Scientist: Which surface of the target does this minibinder cover?

Colleague: The target is a siderophore-interacting protein from Chitinophaga. The binder's two helices cover the largely hydrophobic face of its N-terminal helix and the strands beside it. All structures and changes in binding here come from prediction, not measurement.

Scientist: The target sequence is: MNLVKRAAISLLENALGKTGTVLSVRSWQPATFFEIEAHFPEMSMDKWTVAQHMKVKVAEGVYRDYTPACWDAAAKVCTLLVDAVQDGPGANWARNLKAGDVITHVGVGSALHRPETTGAMYALGDLSALGHFLALAQLAQSPVTTVIAAKEPMHREYLEKFSGVTHVLQHDKGGEAALLQWWQQHQPGNGTIYVAGHMYTCIALRKAIKAGGFEGRIKVAGFWK

The 63-residue starting binder is: SEKAKRELTQHLRDAMALVAQHVANAIEQAGGDRREDARLTRIHDSNIAALIALYNREMRKLN

Modelled complex:
Amino acid sequence: MNLVKRAAISLLENALGKTGTVLSVRSWQPATFFEIEAHFPEMSMDKWTVAQHMKVKVAEGVYRDYTPACWDAAAKVCTLLVDAVQDGPGANWARNLKAGDVITHVGVGSALHRPETTGAMYALGDLSALGHFLALAQLAQSPVTTVIAAKEPMHREYLEKFSGVTHVLQHDKGGEAALLQWWQQHQPGNGTIYVAGHMYTCIALRKAIKAGGFEGRIKVAGFWK
Amino acid sequence: SEKAKRELTQHLRDAMALVAQHVANAIEQAGGDRREDARLTRIHDSNIAALIALYNREMRKLN
């Protein structure tokens, strides 16, 4: 990280830094996915109309974006869902987090996806997109069909317990084939399809769905490569 | 060197964009509160001035 960027991050942290308190941490099996429930007393969650990115400090000078999900605006509590399959500062942070710990962040901003007010809504992706899709579903005024492809059997069992997840798919070598097969079997002709997670999978799905004659909107968010 | 100067200038541009992005996010979170908007604008301007001062100091080292 260059000197000027480090200075910018320090200035922002000093000027805009805020804190939350961890209420609970649930580690999935295998421990590459974490549910982090936290209280953010300075957050105006009642004003959210689109999915949000919270910029969370995960190490000195290192920030990661997580989408707050399952929030209670009156209590100022939400859940951060962290996909920690790849090693890195975010994964290390999540593995070491416990109730009572402080979360430092510099606030939220638009994740660019809002639920549509008309038509059917479909959300297709992997575990890295779970928080994003749960946030969309909570904001939506009508049901969102949420489809998550997950490699680990125990992770799929955890997913089946979420009321905001409609279909849980197995994949062997990535979610692309499983998600595409789901699309081909269900073939909604119109509406809005949100695709998020693995960047190359998202691009491939958008291309295939358009080629298959879908007449609605397709919105893509790549979270990892 | 000329390459080092171009790199430092690009680093300043990137840093100013980062500050602007975070301040814009904070303004959006404030929901139209005029007093908070003014405070956040002053934070933006102050942080930009500090980055420019750092840039000028580092640029002088390259001359």
């Amino acid at each position: 990280m260059n000197l000027v960027k480090r200075a910018a991050i320090s200035l922002l942290e000093n000027a805009l830094g805020k804190t939350g308190t961890v209420l609970s941490v649930r580690s999935w099996q295998p421990a590459t996915f974490f549910e982090i429930e936290a209280h953010f007393p300075e957050m105006s969650m009642d004003k959210w109309t689109v999915a949000q990115h919270m910029k969370v400090k995960v190490a000195e000078g290192v920030y990661r974006d997580y989408t707050p999900a399952c929030w209670d605006a009156a209590a100022k509590v939400c859940t951060l869902l962290v996909d920690a399959v790849q090693d890195g500062p975010g994964a290390n942070w999540a593995r070491n987090l416990k109730a009572g710990d402080v979360i430092t962040h510099v606030g939220v901003g638009s994740a660019l996806h809002r639920p549509e007010t008309t038509g059917a809504m479909y959300a297709l992706g992997d575990l890295s997109a779970l928080g994003h899709f749960l946030a969309l579903a909570q904001l939506a005024q009508s049901p969102v069909t949420t489809v998550i492809a997950a490699k680990e059997p125990m992770h799929r069992e955890y997913l089946e317990k979420f009321s905001g997840v409609t279909h849980v798919l197995q994949h062997d070598k990535g979610g692309e084939a499983a998600l595409l097969q789901w699309w081909q079997q269900h073939q909604p002709g119109n509406g809005t399809i949100y695709v998020a997670g693995h960047m190359y999978t998202c691009i491939a799905l958008r291309k295939a769905i358009k080629a298959g004659g879908f007449e609605g909107r397709i919105k893509v968010a790549g979270f990892w490569k | 060197s000329e390459k080092a100067k171009r790199e430092l200038t690009q680093h300043l541009r990137d840093a100013m964009a980062l500050v602007a992005q975070h301040v814009a996010n904070a303004i959006e979170q404030a929901g139209g509160d005029r007093r908070e908007d003014a405070r956040l604008t002053r934070i933006h301007d102050s942080n930009i001035a500090a980055l420019i001062a750092l840039y000028n100091r580092e640029m002088r080292k390259l001359n």

What does L12I/Q21Y do? Binder L12 only grazes target V4, and Q21 grazes target K55.

Colleague: Computed binding goes down sharply, and no reliable complex emerges. Such light contacts don't explain the loss.

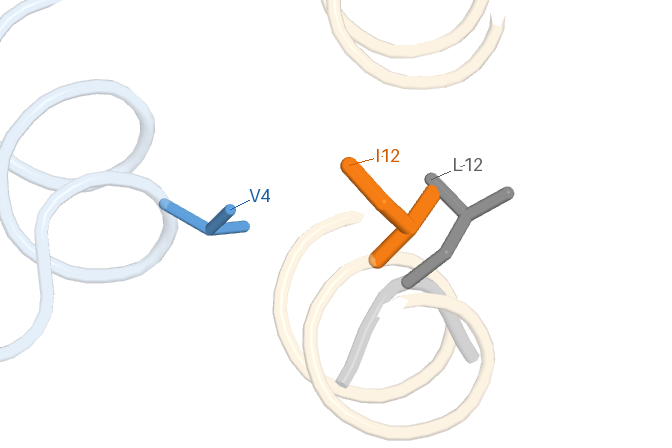
L12I near target V4, with the old side chain gray, the new one orange and target residues blue. Each close-up shows one of several predicted models, with close polar atoms joined by dashes; the description keeps to bonds found in a majority of the models.

Scientist: And H11Y/L54M? H11 rests against target N2 and V4, and L54 against target L3 and V4.

Colleague: This step is predicted to be very harmful, leaving the binder's placement uncertain. Both substitutions may disturb the fit around target V4.

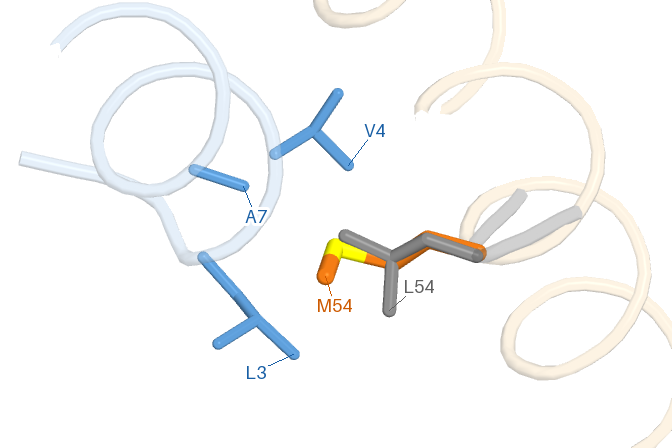
L54M beside target L3, V4 and A7.

Scientist: What about H11D/L18E/N47I? Besides H11 on target N2 and V4, it changes L18 on target L12 and N47 on target L11.

Colleague: Computed binding goes up, and this becomes the parent sequence, the one later steps build on. D11 forms a salt bridge with target K5, as does the unchanged D14, and E18 forms one with target K55. I47 covers target L11 and L12. Binder H22 gains a hydrogen bond to the backbone of target V106, while binder A15 and A50 lose their packing. Pairing acids with lysines and isoleucine with leucines probably helps, though no substitution can be credited alone.

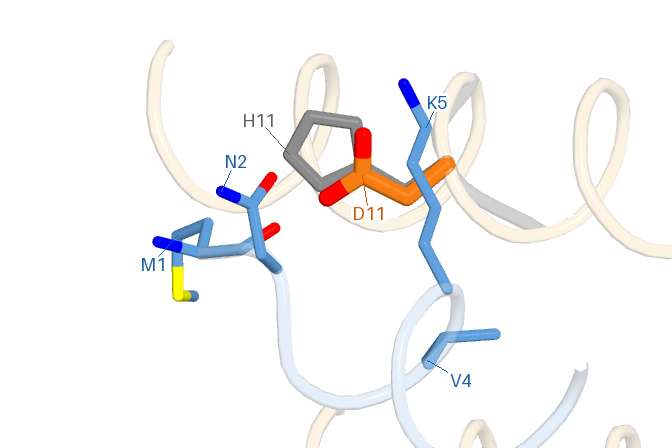
H11D with target N2, V4 and K5, the old binder overlaid on the new pose.

Scientist: How does E18D/N25Y/I43F fare? E18 pairs with target K55, N25 hydrogen-bonds to the backbone of target V108, and I43 touches target A15.

Colleague: It is predicted to be harmful. Y25 lies on target V108 and G109 without that hydrogen bond, and F43 reaches target L12, A15 and L16. The shorter D18 switches to target K5, while D11 leaves that lysine for the backbone of target L3 and V4. The lost polar pairings may outweigh the added packing.

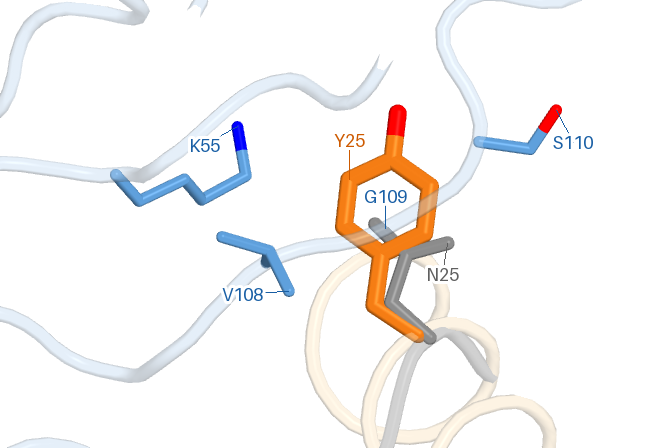
N25Y with target K55, V108 and G109, the old binder overlaid on the new pose.

Scientist: L51F/L54E/E58Y changes L51 on target A7, A8 and L11, L54 on target L3 and V4, and E58 on target L3. What happens?

Colleague: Computed binding goes far down, with no dependable pose. A ring could crowd the target's alanines, and glutamate would put charge against its hydrophobic side chains.

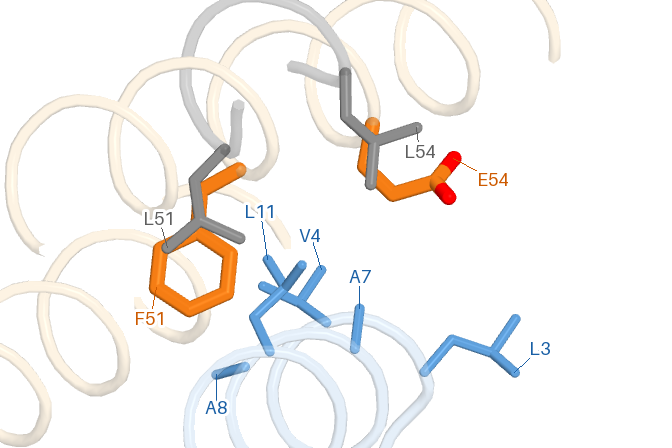
L51F and L54E facing target L3, V4, A7, A8 and L11.

Scientist: And V19K/E58L, where V19 meets target L12 and E58 meets target L3?

Colleague: The pair is predicted to be strongly harmful, and the binder can't be placed with confidence. Burying a lysine against target L12 is a plausible cost.

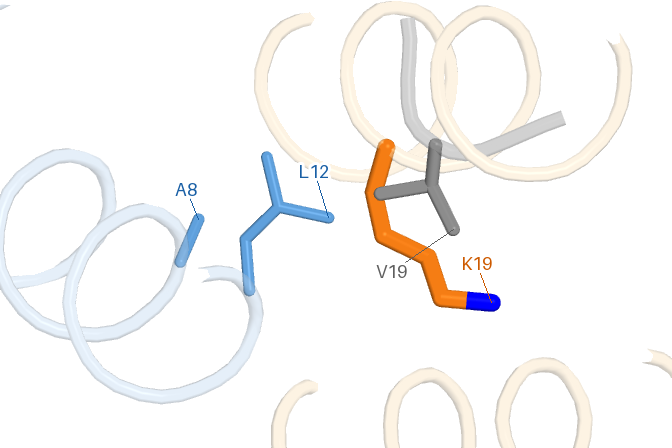
V19K near target A8 and L12.

Scientist: What of L40D/L51M? L40 brushes target L16, while L51 sits on target A7, A8 and L11.

Colleague: Computed binding goes down steeply, without a trustworthy complex. Aspartate may be unwelcome near a leucine, or flexible methionine may fit position 51 less well.

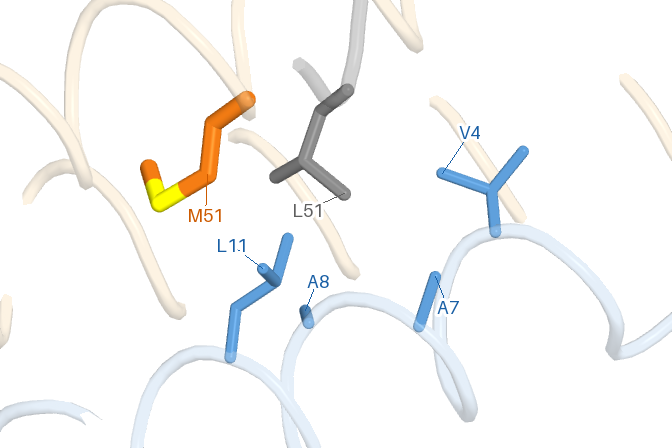
L51M with target A7, A8 and L11, the variant overlaid on the earlier pose.

Scientist: In A15D/I47N/L62K, binder A15 skims target V4 and A8, I47 covers target L11 and L12, and L62 has no steady partner. The result?

Colleague: It is predicted to be very harmful, and the pose is unresolved. Restoring asparagine probably gives up hydrophobic packing, but the starting binder docks with N47, so the new charge at position 15 may matter too.

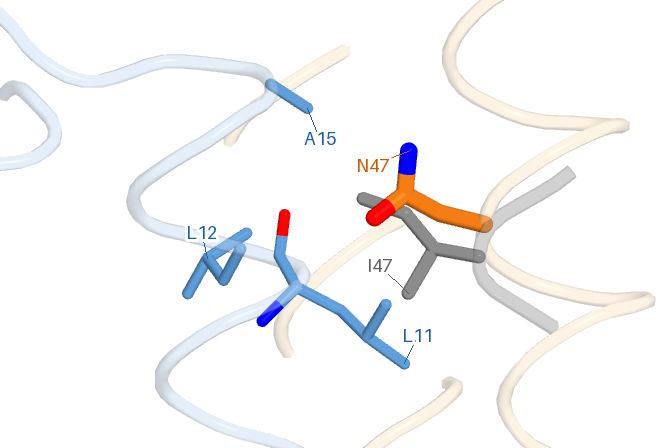
I47N beside target L11, L12 and A15.

Scientist: How about E28Q/I43M/L51W? E28 just reaches target K47, I43 touches target A15, and L51 sits on target A7, A8 and L11.

Colleague: Computed binding goes down a long way, and no convincing arrangement appears. Tryptophan may be too large to lie so close to the target helix.

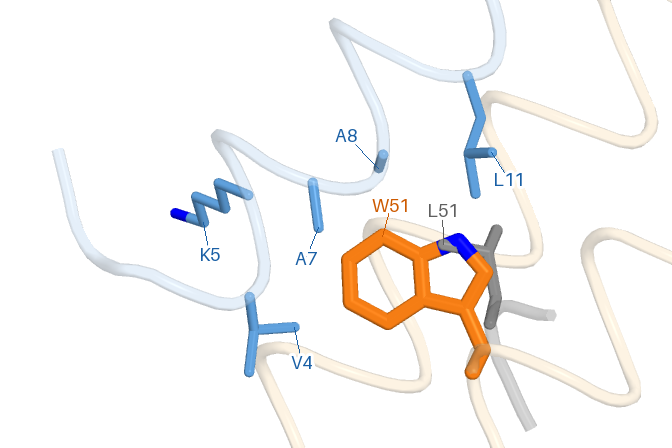
L51W facing target A7, A8 and L11.

Scientist: And G31W/E58V? G31, in the binder's loop, grazes target K47, and E58 leans on target L3.

Colleague: This is predicted to be severely harmful, with no reliable docking. The loop may need glycine's flexibility, and valine tends to suit helices poorly.

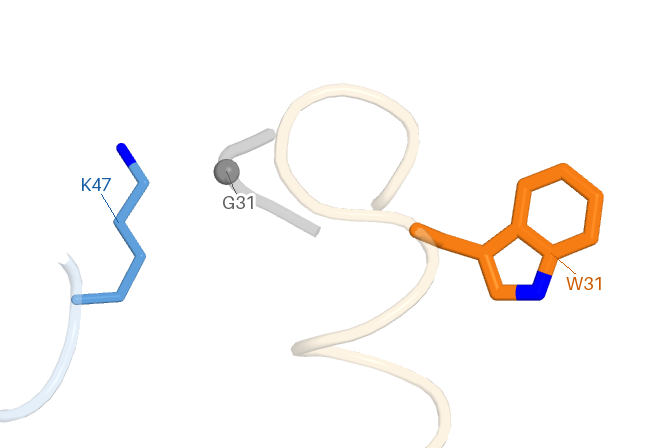
G31W near target K47, the variant overlaid on the earlier pose.

Scientist: What follows from V19I/E58P, with V19 against target L12 and E58 against target L3?

Colleague: Computed binding goes down heavily, leaving the contacts uncertain. Proline could break the second helix, and even one extra methyl group might crowd position 19.

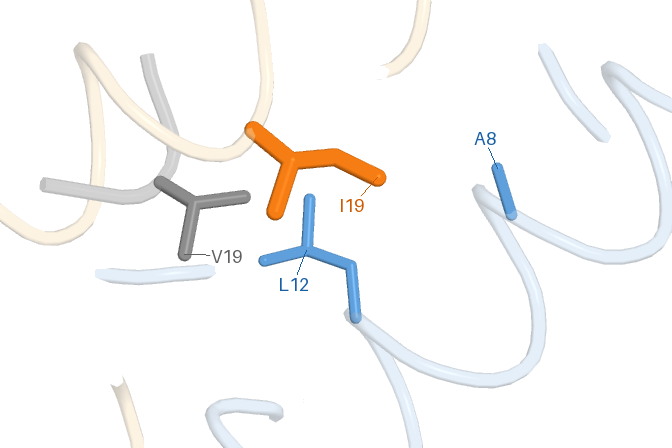
V19I near target A8 and L12.

Scientist: D14T/E28L replaces D14, salt-bridged to target K5, and E28, in faint contact with target K47. How does it compare?

Colleague: It is predicted to be harmless, about level with the parent sequence, which is kept. T14 touches target K5 without a salt bridge, L28 lies along target K47, and binder N25 loses its hydrogen bond to target V108. Either those polar contacts are dispensable here or the new packing may offset them.

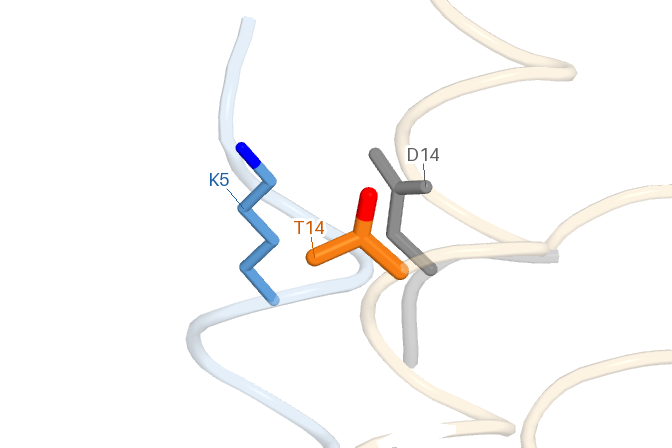
D14T beside target K5.

Scientist: And H22T/D45N? H22 contacts target L12, K55 and V106, hydrogen-bonding to the V106 backbone, while D45 has no lasting contact.

Colleague: This step is predicted to be helpful and gives the new parent sequence. T22 still meets target L12 and V106, without the hydrogen bond. Binder N25 gains contact with target G109, and Q29 with target V108. E18 loses its packing against target K55 but keeps the salt bridge. The smaller threonine may let the helix settle against the strands, though N45, still off the interface, could contribute indirectly.

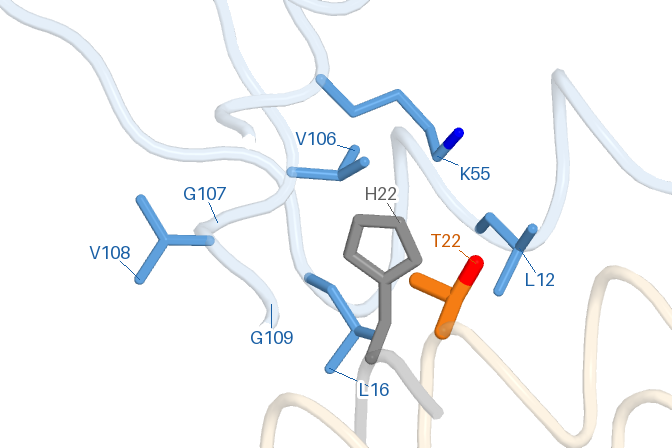
H22T among target L12, K55, V106 and V108.

Scientist: What does V19P/E28Q/Q29R do? V19 meets target L12, E28 now hydrogen-bonds to target S110, and Q29 to target W48 and Q52.

Colleague: Computed binding goes down sharply. P19 hardly reaches the target, Q28 loses its partner, and R29 contacts target V50 and Q52 but lets go of W48. Binder D14 and I43 lose their contacts too, suggesting that proline distorts the first helix and shifts the binder.

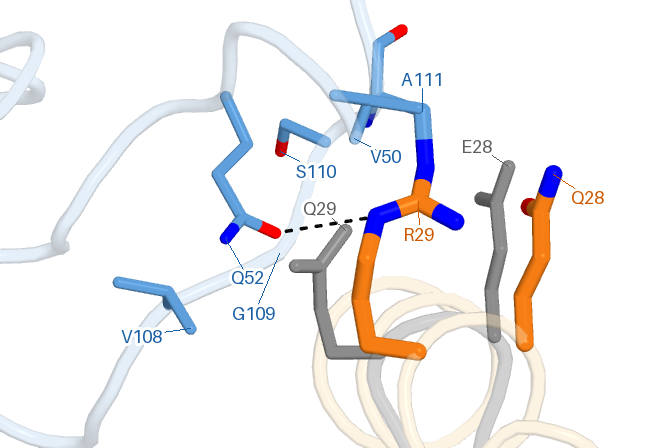
Q29R and E28Q with target V50, Q52 and S110, the old binder overlaid on the new pose.

Scientist: And V19L/I47V? Both old residues touch target L12, and I47 also touches target L11.

Colleague: Conservative as it looks, it is predicted to be very harmful. L19 only grazes target L12, and V47 retains just target L11. Close packing around target L12 seems to depend on shape as well as hydrophobicity.

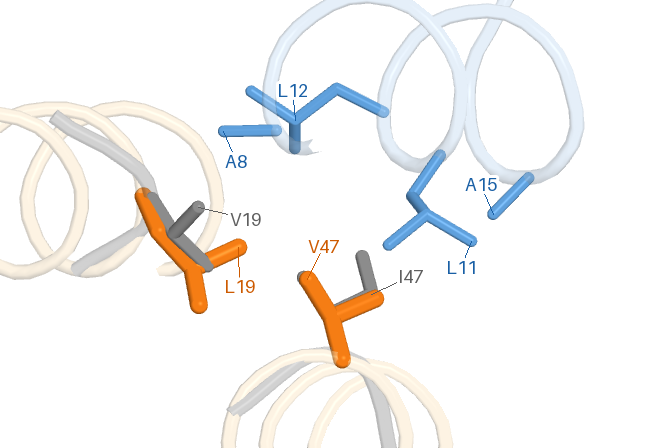
I47V and V19L around target A8, L11, L12 and A15.

Scientist: How about L8V/L12V/E58R? Binder L8 and L12 brush target V4, and E58 leans on target L3.

Colleague: Computed binding goes down. V12 and D11 now press against target V4, but V8 loses touch and R58 scarcely reaches target L3. Binder D14 also loses target K5, and L51 loses target A7, so a shift along the target helix may cost more than it gains.

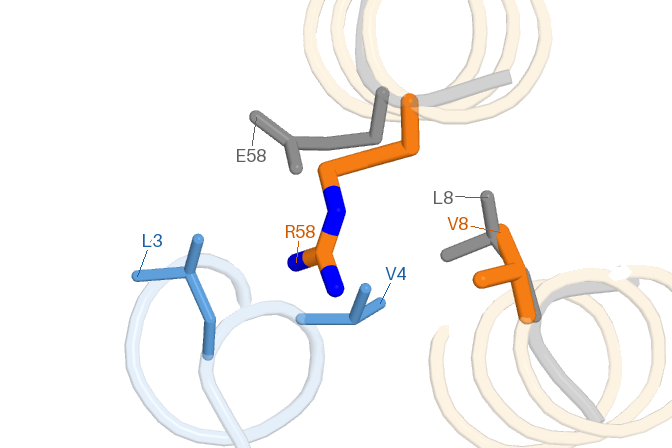
E58R and L8V near target L3 and V4.

Scientist: In E18G/E28N/L51F, E18 pairs with target K55, E28 bonds to target S110, and L51 sits on target A7, A8 and L11. What happens?

Colleague: It is predicted to be highly harmful, with no credible pose. Glycine removes the acid and may loosen the helix, while phenylalanine may again be too bulky.

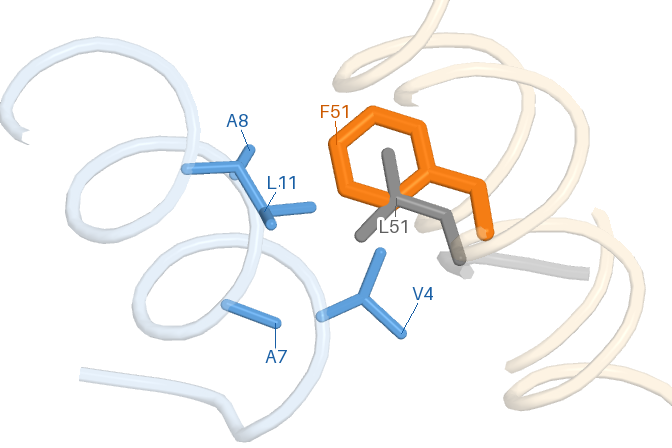
L51F facing target V4, A7, A8 and L11.

Scientist: And D14P/A15R/L54A? D14 pairs with target K5, binder A15 skims target V4 and A8, and L54 covers target L3 and V4.

Colleague: Computed binding goes far down. R15 lies across target V4, K5 and A8, but P14 and A54 make no steady contact. Binder E18 loses its salt bridge, and L51 loses target L11. Helix strain, crowding and lost hydrophobic cover could each contribute.

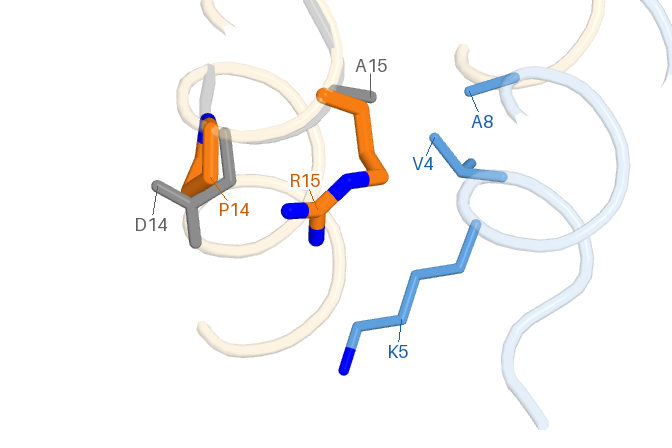
A15R and D14P beside target V4, K5 and A8.

Scientist: Which design is best overall?

Colleague: The one carrying H11D/L18E/N47I and H22T/D45N. Its computed binding is far above the start's, and its interface is confidently modelled.

Its sequence is: SEKAKRELTQDLRDAMAEVAQTVANAIEQAGGDRREDARLTRIHNSIIAALIALYNREMRKLN

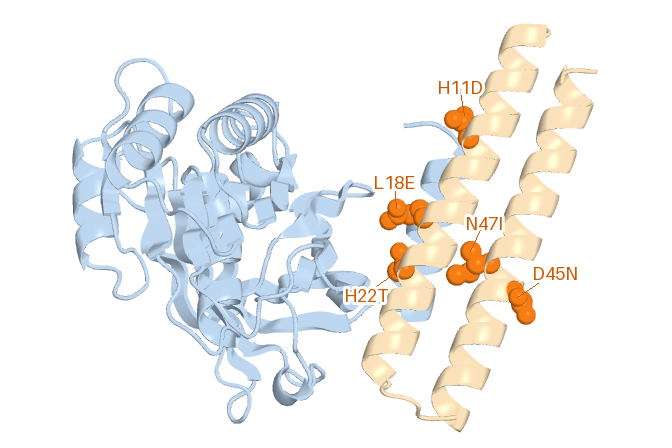
The whole final complex, with the target pale blue, the binder pale orange and side chains that differ from the start as orange spheres.

Scientist: So what does this target want from a binder?

Colleague: The predictions favor closely fitted aliphatic side chains along the target helix: binder V19 and I47 around target L12, I43 on target A15, L51 on target A7, A8 and L11, and L54 on target L3 and V4, with E58 alongside.

Around that core they favor acids, with D14 and E18 facing target K5 and K55, and D11 hydrogen-bonding to target N2, although D14 appears replaceable. Toward the strands they favor a small T22 against target L12 and V106, N25 against target V108 and G109, and hydrogen bonds from E28 to target S110 and from Q29 to target W48 and Q52.

They disfavor proline in the helices, charge in the hydrophobic core, aromatic bulk at binder position 51, and resizing positions 19, 47 and 54. Because the substitutions come in groups, each single-position preference remains an inference.